Scientist: How does a small binder grip a site where greasy side chains lie among charges and exposed backbone? It has to cover the former while satisfying the polar groups it takes away from water. Our target is a nitroreductase domain-containing protein from Dikarya, and the binder has 65 residues, with two helices joined by a loop.

Target: MVRALSSIASVYNRTSRALLALTHRRPASPLHTPQLSASPLAPTTTQFRTTMSGSAAFFEAVKGRRTIYALSSESTIPDEKIQEIVSEAVKHAPSSFNSQSSRAVLLLGDEHKKLWDITLNVLKGIVPEDQFPATEGRIKGFAAGHGTVLFFEDENAVKDLQSKFALYADRFPQWSQHASGILQYIVWTALETEGLGASLQHYNPLITSQVQSTWDLPESWTLVAQLVFGKPVAPAGDKTFEPIEGVRFKTFGKQ

Starting binder: GFDFEAALERLRALLIAIAMYEEIRRYGVPPYSLFEGMSRSEARRMYESMIERAEELARQLEEAL

Predicted structure:
């Protein structure tokens, strides 16, 4: 009896230490974007039209991209086009040292619904009962969409660069997160130019291990974000802008 | 009976969620979706609840060994 009580107390103390150790774990958070090298653009031989800026179409897409929470299960484009968009974005998104560390999974139909069922089940064990109805409503809203893009960073790609460039070893995780942010923005913006709405979610790392096991993904694929999308059923909310000139943006050396 | 594997998975999820709250408090990072729409007091109350539940699950797992 005395030894059994001592064993119980010892296990309790070990669990408390494990709790404290887990509170010091480093999460996968984006920190920095490294300087991107710009290649010179070759001018076309056809002509330059001074009345239309070369960036005008790009900024229409940038201005038009908004967070849209209210989604239907419908799509504005075929699933094959969605696949093409994600594939092209993964191929062409830049990364520091050309690491190409980003991974993506496109979930459609029942697989998309399965993701949000996994998420809801995890949250049911975490969220207090009085707060759970709001959580459940939110997750069911995501499940009502058309699909979800999952974004990952491959730790093996990061570790490979760390071994090759020891002087920068502590930077590659940060730069990996910057690359993921660029990819996420490209996919999000491209989908919304096709008339879809989307919102970016962060239920990782809670769901990461179950996502990996459900879709047979490597443990090295760290889940970074979930972009749920579908045909919008309500517009984006109102948006205001803080001052730009002299506050968030300054120019020096202008003639 | 007692489902040892389900209790372990729930404890793991609670410990991860506790760590997410601690990170937000320490570094002021962007909110995780878990805490979206919560006031500071609501998020703290959920955090305290998660600790109590994690301690209880740890006790139950110990007794099941």
């Amino acid at each position: 009896m005395v030894r059994a009580l001592s064993s119980i107390a010892s296990v309790y103390n070990r669990t408390s230490r494990a709790l404290l150790a887990l509170t010091h774990r480093r999460p996968a958070s984006p920190l920095h974007t490294p300087q991107l090298s710009a290649s010179p653009l070759a001018p076309t031989t056809t002509q330059f039209r001074t009345t239309m800026s070369g960036s005008a179409a790009f900024f229409e897409a940038v201005k038009g991209r908004r967070t849209i929470y209210a989604l239907s299960s419908e799509s504005t484009i075929p699933d094959e086009k969605i696949q093409e968009i994600v594939s092209e974005a993964v191929k062409h998104a830049p990364s520091s040292f050309n690491s190409q560390s980003s991974r993506a999974v496109l979930l459609l139909g029942d697989e998309h619904k399965k993701l949000w069922d996994i998420t809801l089940n995890v949250l049911k064990g975490i969220v207090p009962e009085d707060q759970f109805p709001a959580t459940e409503g939110r997750i069911k809203g995501f499940a009502a969409g058309h699909g979800t893009v999952l974004f990952f960073e491959d730790e093996n790609a990061v570790k490979d660069l760390q071994s090759k460039f020891a002087l920068y070893a502590d930077r590659f995780p940060q730069w990996s997160q910057h690359a993921s942010g660029i990819l996420q923005y490209i996919v999000w913006t491209a989908l919304e130019t096709e008339g879809l709405g989307a919102s970016l979610q962060h239920y990782n790392p809670l769901i990461t291990s179950q996502v990996q096991s459900t879709w047979d993904l490597p443990e090295s694929w760290t889940l970074v974000a979930q972009l749920v999308f579908g045909k919008p059923v309500a517009p984006a909310g109102d948006k205001t802008f803080e001052p730009i000139e002299g506050v968030r943006f300054k120019t020096f050396g202008k003639q | 009976g007692f489902d040892f594997e389900a209790a372990l998975e729930r404890l793991r999820a609670l410990l991860i969620a506790i760590a997410m709250y601690e990170e937000i408090r320490r570094y002021g990072v962007p909110p995780y979706s878990l805490f979206e729409g919560m006031s500071r007091s609501e998020a703290r109350r959920m955090y305290e609840s998660m600790i109590e539940r994690a301690e209880e699950l740890a006790r139950q797992l110990e007794e099941a060994l």

Colleague: Every structure and outcome here is a computed prediction, and real binding may differ.

Scientist: Take Ala13Gly and Ala17Thr, in the binder's first helix. Ala13 grazes target Val122, Ile126 and Leu206, while Ala17 rests against Ile126.

Colleague: The pair is predicted to weaken binding, so the start remains the current lead. Thr17 keeps the Ile126 contact, Gly13 loses Val122, and the binder shifts. Both replacements favor helices less than alanine, which may be the cost.

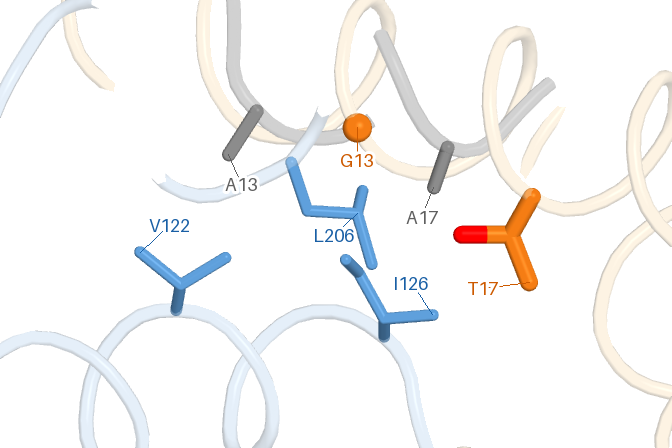
Ala17Thr and Ala13Gly near target Val122, Ile126 and Leu206, with old side chains gray, new ones orange and target residues blue. Here and below, any dashes link polar atoms that lie close in one sampled model; the description keeps to bonds found in a majority of the models.

Scientist: What about Ala17Pro, again facing target Ile126, with Ser33Asp? In the binder's loop, Ser33 hydrogen-bonds to target Gln201 and the His202 backbone, and lies against His202 and Tyr203.

Colleague: That scores far below the lead, with no reliable placement on the target. Proline could disrupt the helix, and aspartate could upset the hydrogen bonds.

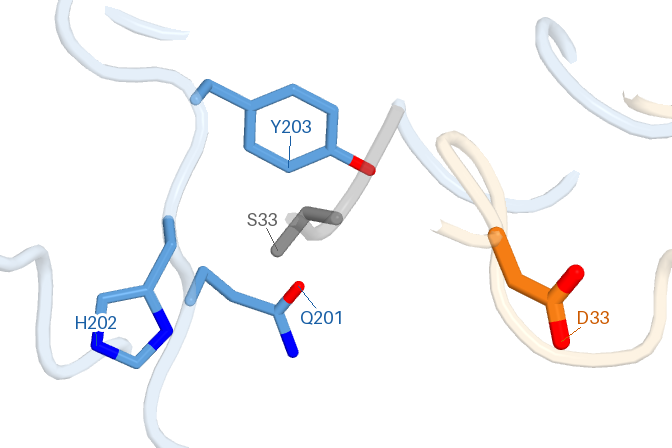
Ser33Asp overlaid on the earlier pose, with target Gln201, His202 and Tyr203.

Scientist: And Ala17Val, Val29Arg in the loop, and Leu61Ile in the second helix? Only Ala17 has a steady partner, target Ile126.

Colleague: Together they are computed to be unfavorable. Val17 adds target Leu206, Ile61 reaches target Val11 and Thr15, and Arg29 finds no partner. The binder moves, so extra contacts need not mean a better fit.

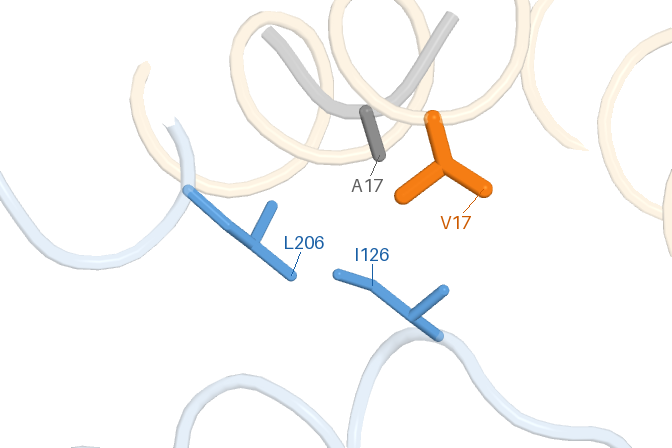
Ala17Val beside target Ile126 and Leu206.

Scientist: Consider Glu23Lys and Ser49Tyr, one in each helix. Glu23 has no lasting contact, and Ser49 brushes target Pro128.

Colleague: The design scores level with the lead and is not kept. Tyr49 covers target Ile126, Val127 and Pro128 in a shifted pose. The contacts don't explain why this brings no gain.

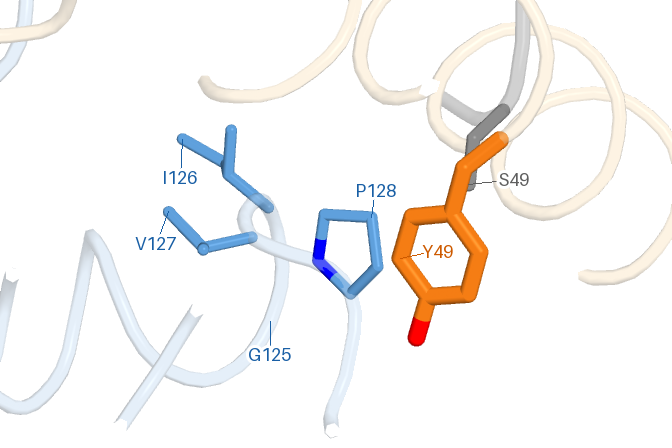
Ser49Tyr with target Gly125, Ile126, Val127 and Pro128.

Scientist: How about Ala17Met, Glu23Gln and, in the second helix, Glu55Trp? Ala17 meets target Ile126, while neither glutamate has a steady partner.

Colleague: Predicted binding weakens. Trp55 finds target Ser7 and Ile8, but Met17 trades Ile126 for target Leu206. Binder Met20 loses Leu206, and binder Met50 loses Ile126. A long side chain at position 17 may displace this packing.

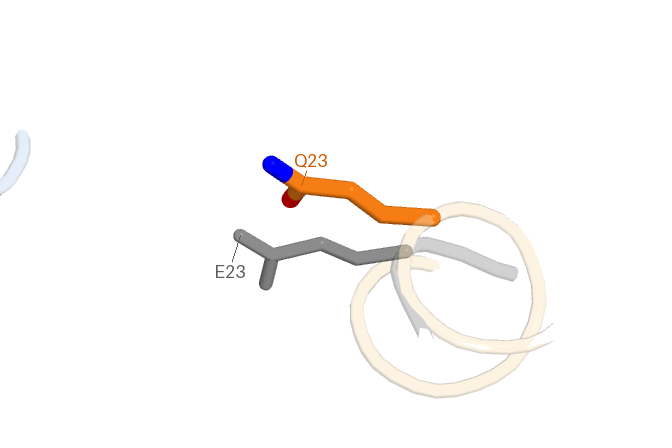
Glu23Gln with the old binder overlaid on the new pose and no target residue near enough to draw.

Scientist: Suppose Ser33Asp comes with Arg10Gln. Ser33 bonds to target Gln201 and His202, and Arg10, in the first helix, skims target Gly125.

Colleague: This scores below the lead. Gln10 hydrogen-bonds to the Gly125 backbone. Asp33 retains a bond to His202 but loses the backbone-to-backbone pairing and the Gln201 bond, and binder Glu36 releases target Tyr69. The loop probably sits less securely.

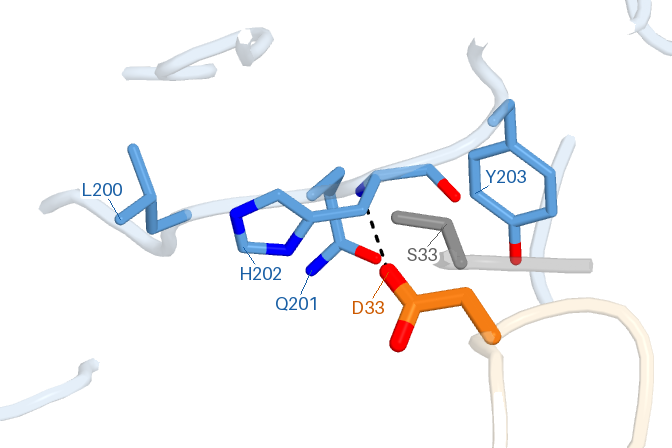
Ser33Asp with target Leu200, Gln201, His202 and Tyr203.

Scientist: What of Ala19Thr, Glu22Thr and Glu62Ile, all helical positions without steady contacts?

Colleague: Predicted binding is about unchanged, and the lead stays. The pose shifts, but among these residues only Thr19 even grazes the target, at Leu19, which may be why little changes.

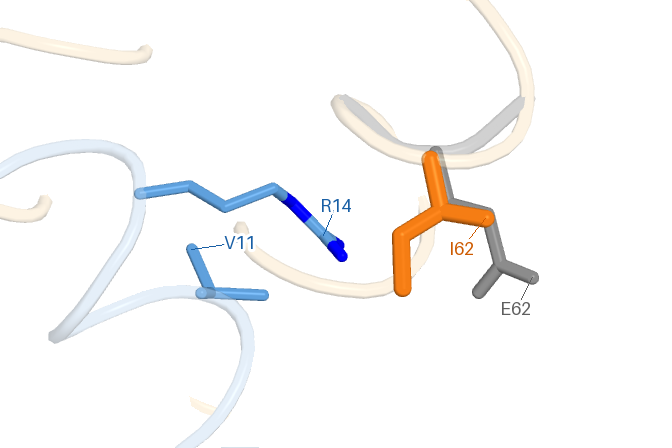
Glu62Ile near target Val11 and Arg14, with the old binder overlaid on the new pose.

Scientist: Now Ala19Leu, Ser33Ala and Arg45Glu. Ala19 has no regular partner, Ser33 bonds to target Gln201 and His202, and Arg45, in the second helix, forms a salt bridge with target Asp130.

Colleague: The combination is computed to be highly unfavorable, and its pose is uncertain. Alanine lacks serine's hydroxyl, and glutamate would bring a like charge toward Asp130. Either could hurt.

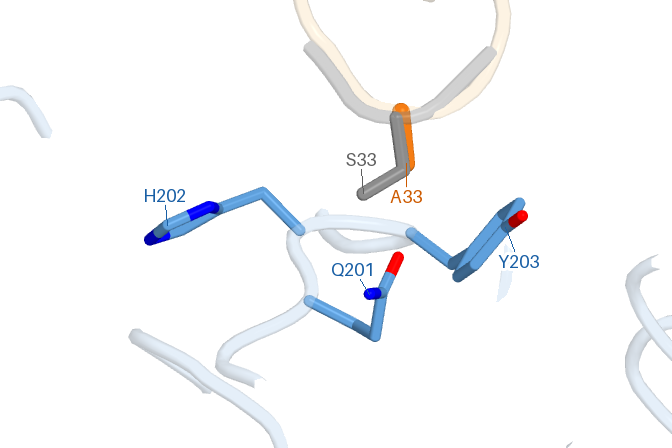
Ser33Ala overlaid on the earlier pose, with target Gln201, His202 and Tyr203.

Scientist: Glu9Gln and Glu62Gln each remove a charge from a helix. Neither glutamate holds a target contact.

Colleague: They are computed to be roughly neutral and are not carried forward. Gln62 meets target Val11, and the shifted binder adds packing along that target helix, apparently without net benefit.

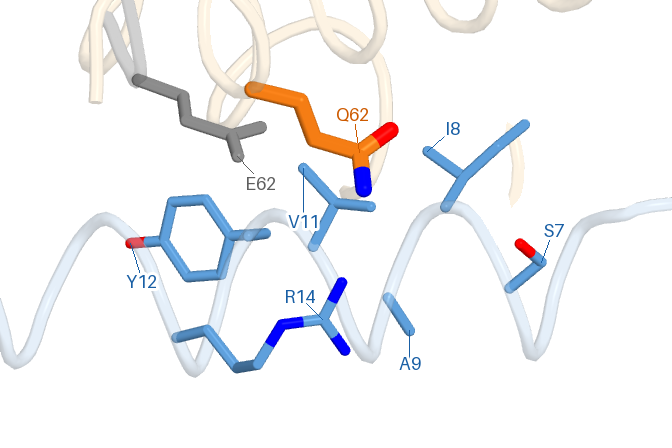
Glu62Gln with nearby target residues, including Val11, Tyr12 and Arg14.

Scientist: And Arg10Phe with Leu14Asn? Along the first helix, Arg10 lightly touches target Gly125 and Leu14 leans on target Ile126.

Colleague: They are predicted to weaken binding greatly, leaving no dependable pose. Asparagine may suit that greasy surface poorly, though phenylalanine could share the blame.

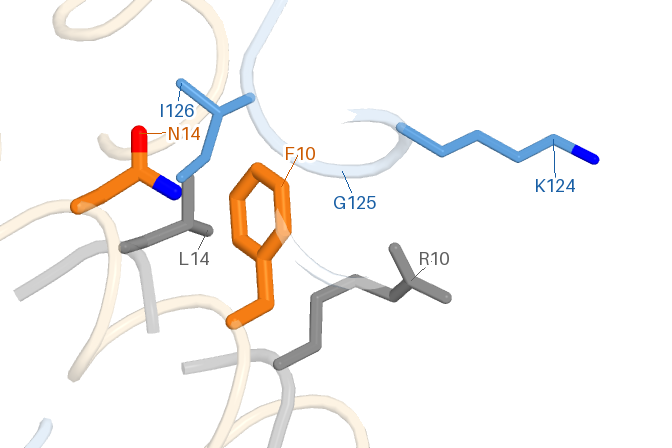
Arg10Phe and Leu14Asn with target Lys124, Gly125 and Ile126.

Scientist: What happens with Arg12Lys and Ala17Val? Arg12, also in the first helix, just reaches target Ser209, and Ala17 sits on target Ile126.

Colleague: The design scores below the lead. Lys12 grazes target Leu19 instead. Val17 adds target Leu206, while binder Met20 loses both that residue and target Pro205. Again, bulk at position 17 may unsettle its neighbors.

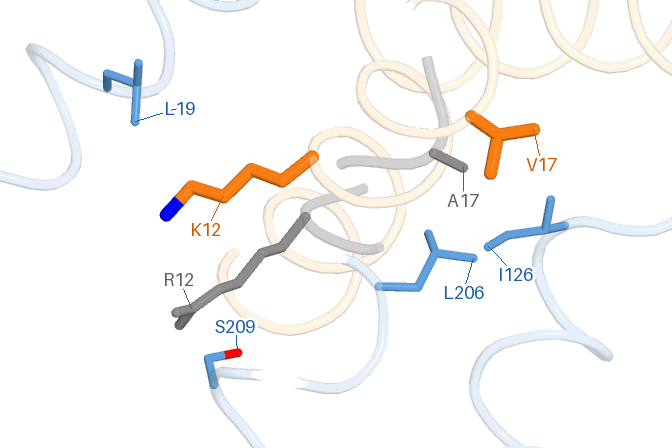
Ala17Val and Arg12Lys with target Leu19, Ile126, Leu206 and Ser209.

Scientist: Take Leu34His, Glu42Asn and Glu62Gly. Loop residue Leu34 contacts target Leu206. In the second helix, Glu42 brushes target Gln131 and Glu62 has no steady partner.

Colleague: Predicted binding falls sharply, and no trustworthy pose emerges. Histidine may be too polar for leucine's place, and glycine may fray the helix, but their effects aren't separable.

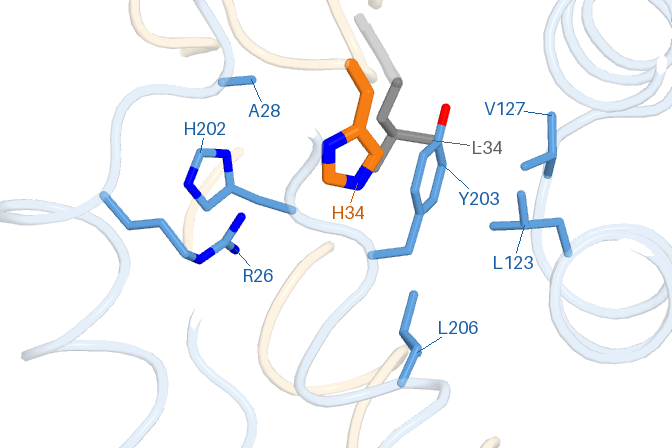
Leu34His among target residues including Leu123, Val127, Tyr203 and Leu206.

Scientist: How about Leu8Met, Ala13Leu and Ile16Leu in the first helix? Leu8 has no steady contact, Ala13 grazes target Val122, Ile126 and Leu206, and Ile16 lies against target Pro205 and Leu206.

Colleague: This is predicted to strengthen binding and becomes the current lead. Leu13 nestles against Val122 and Leu206, plausibly filling space alanine leaves open, and Leu16 keeps Leu206. In the shifted pose, Met8 meets target Tyr12, Thr15 and Ser16, and binder Leu11, Arg12 and Leu15 also gather on that tyrosine. No mutation can take sole credit.

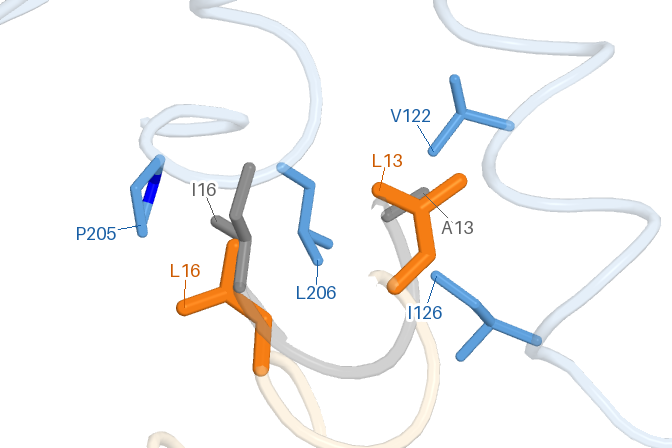
Ile16Leu and Ala13Leu with target Val122, Ile126, Pro205 and Leu206.

Scientist: On that lead, what do Met8Val and Ser33Gln do? Met8 touches target Tyr12, Thr15 and Ser16, and Ser33 still bonds to target Gln201 and His202.

Colleague: The design scores far below the lead. Val8 keeps its partners and adds target Leu19. Gln33 bonds to target Gln201 and Tyr203 but loses the His202 backbone bonds, suggesting that a longer side chain spoils the loop's close approach.

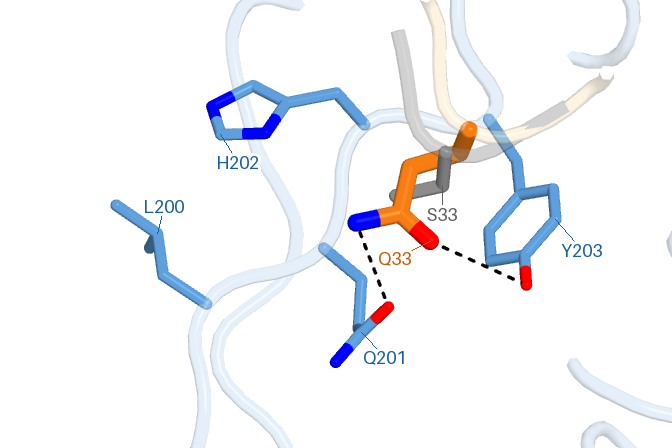
Ser33Gln with target Leu200, Gln201, His202 and Tyr203.

Scientist: And Ala17Val with Leu34Phe? Both old residues now touch target Ile126, and Leu34 also meets target Leu206.

Colleague: The pair is computed to be unfavorable. Phe34 adds target Leu123, but Val17 swaps Ile126 for Leu206, and binder Met46 loses target Val127. The larger side chains may crowd this patch.

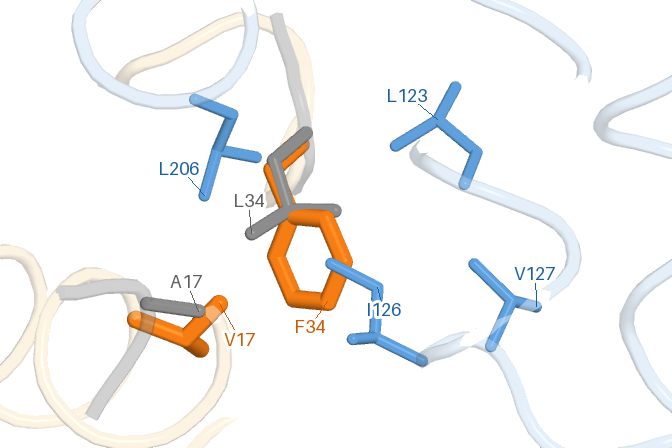
Leu34Phe and Ala17Val with target Leu123, Ile126, Val127 and Leu206.

Scientist: What about Arg10Gln with Gly37Val? In this lead Arg10 has no stable contact, and loop residue Gly37 skims target Arg138.

Colleague: That scores above the lead and replaces it. Gln10 bonds to the target's Gly125 backbone, and Val37 settles against target Ala134 and Arg138. Binder Glu36 gains a salt bridge to Arg138 and binder Met38 reaches target Val127, so the loop may be better seated. Neither mutation is isolated, but this hints that Ser33Asp causes the earlier loss alongside Arg10Gln.

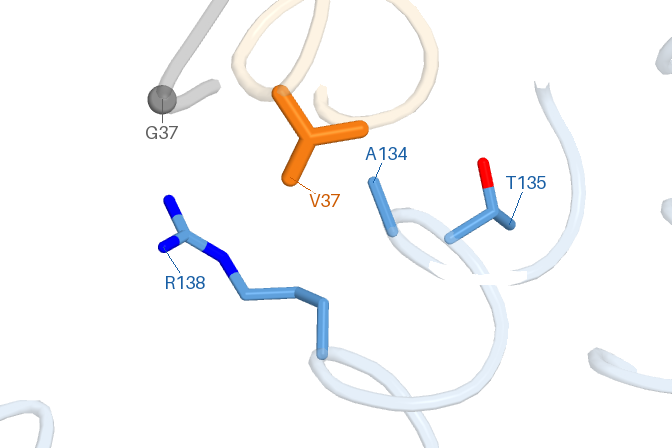
Gly37Val with target Ala134, Thr135 and Arg138.

Scientist: Which design is best overall?

Colleague: That one, carrying Leu8Met, Arg10Gln, Ala13Leu, Ile16Leu and Gly37Val. It scores far above the start, with a confidently predicted interface.

Final binder: GFDFEAAMEQLRLLLLAIAMYEEIRRYGVPPYSLFEVMSRSEARRMYESMIERAEELARQLEEAL

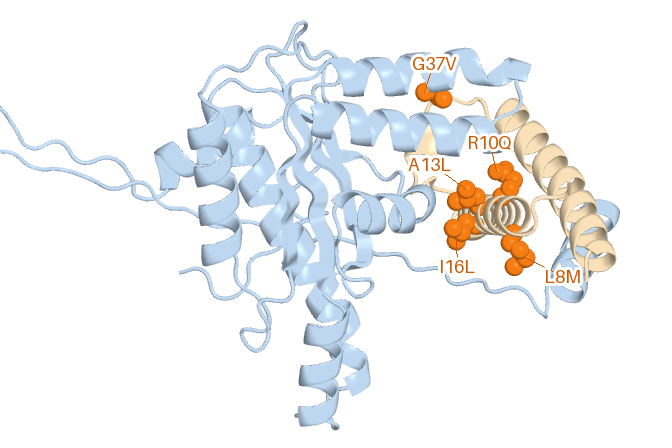
The whole final complex, with the target pale blue, the binder pale orange and side chains that differ from the start as orange spheres.

Scientist: So what does this target want from a binder?

Colleague: The predictions favor closely fitted nonpolar cover over target Val122, Ile126, Val127, Pro205 and Leu206. The binder supplies leucine at 13, small alanine at 17, and methionines at 20, 38, 46 and 50. Exposed backbone calls for polar partners: binder Ser33 at target His202, and binder Gln10 and Arg53 around target Gly125. At target Arg138, the favored loop offers an acid at 36 and valine at 37.

The predictions argue against replacing binder Ala17 or Ser33, or making binder Leu14 or Leu34 polar. Every such design scores lower, though each carries other mutations too. Extra contacts with the target's N-terminal helix accompany gains, ties and losses alike, so preserving the central packing and backbone hydrogen bonds looks the safer priority.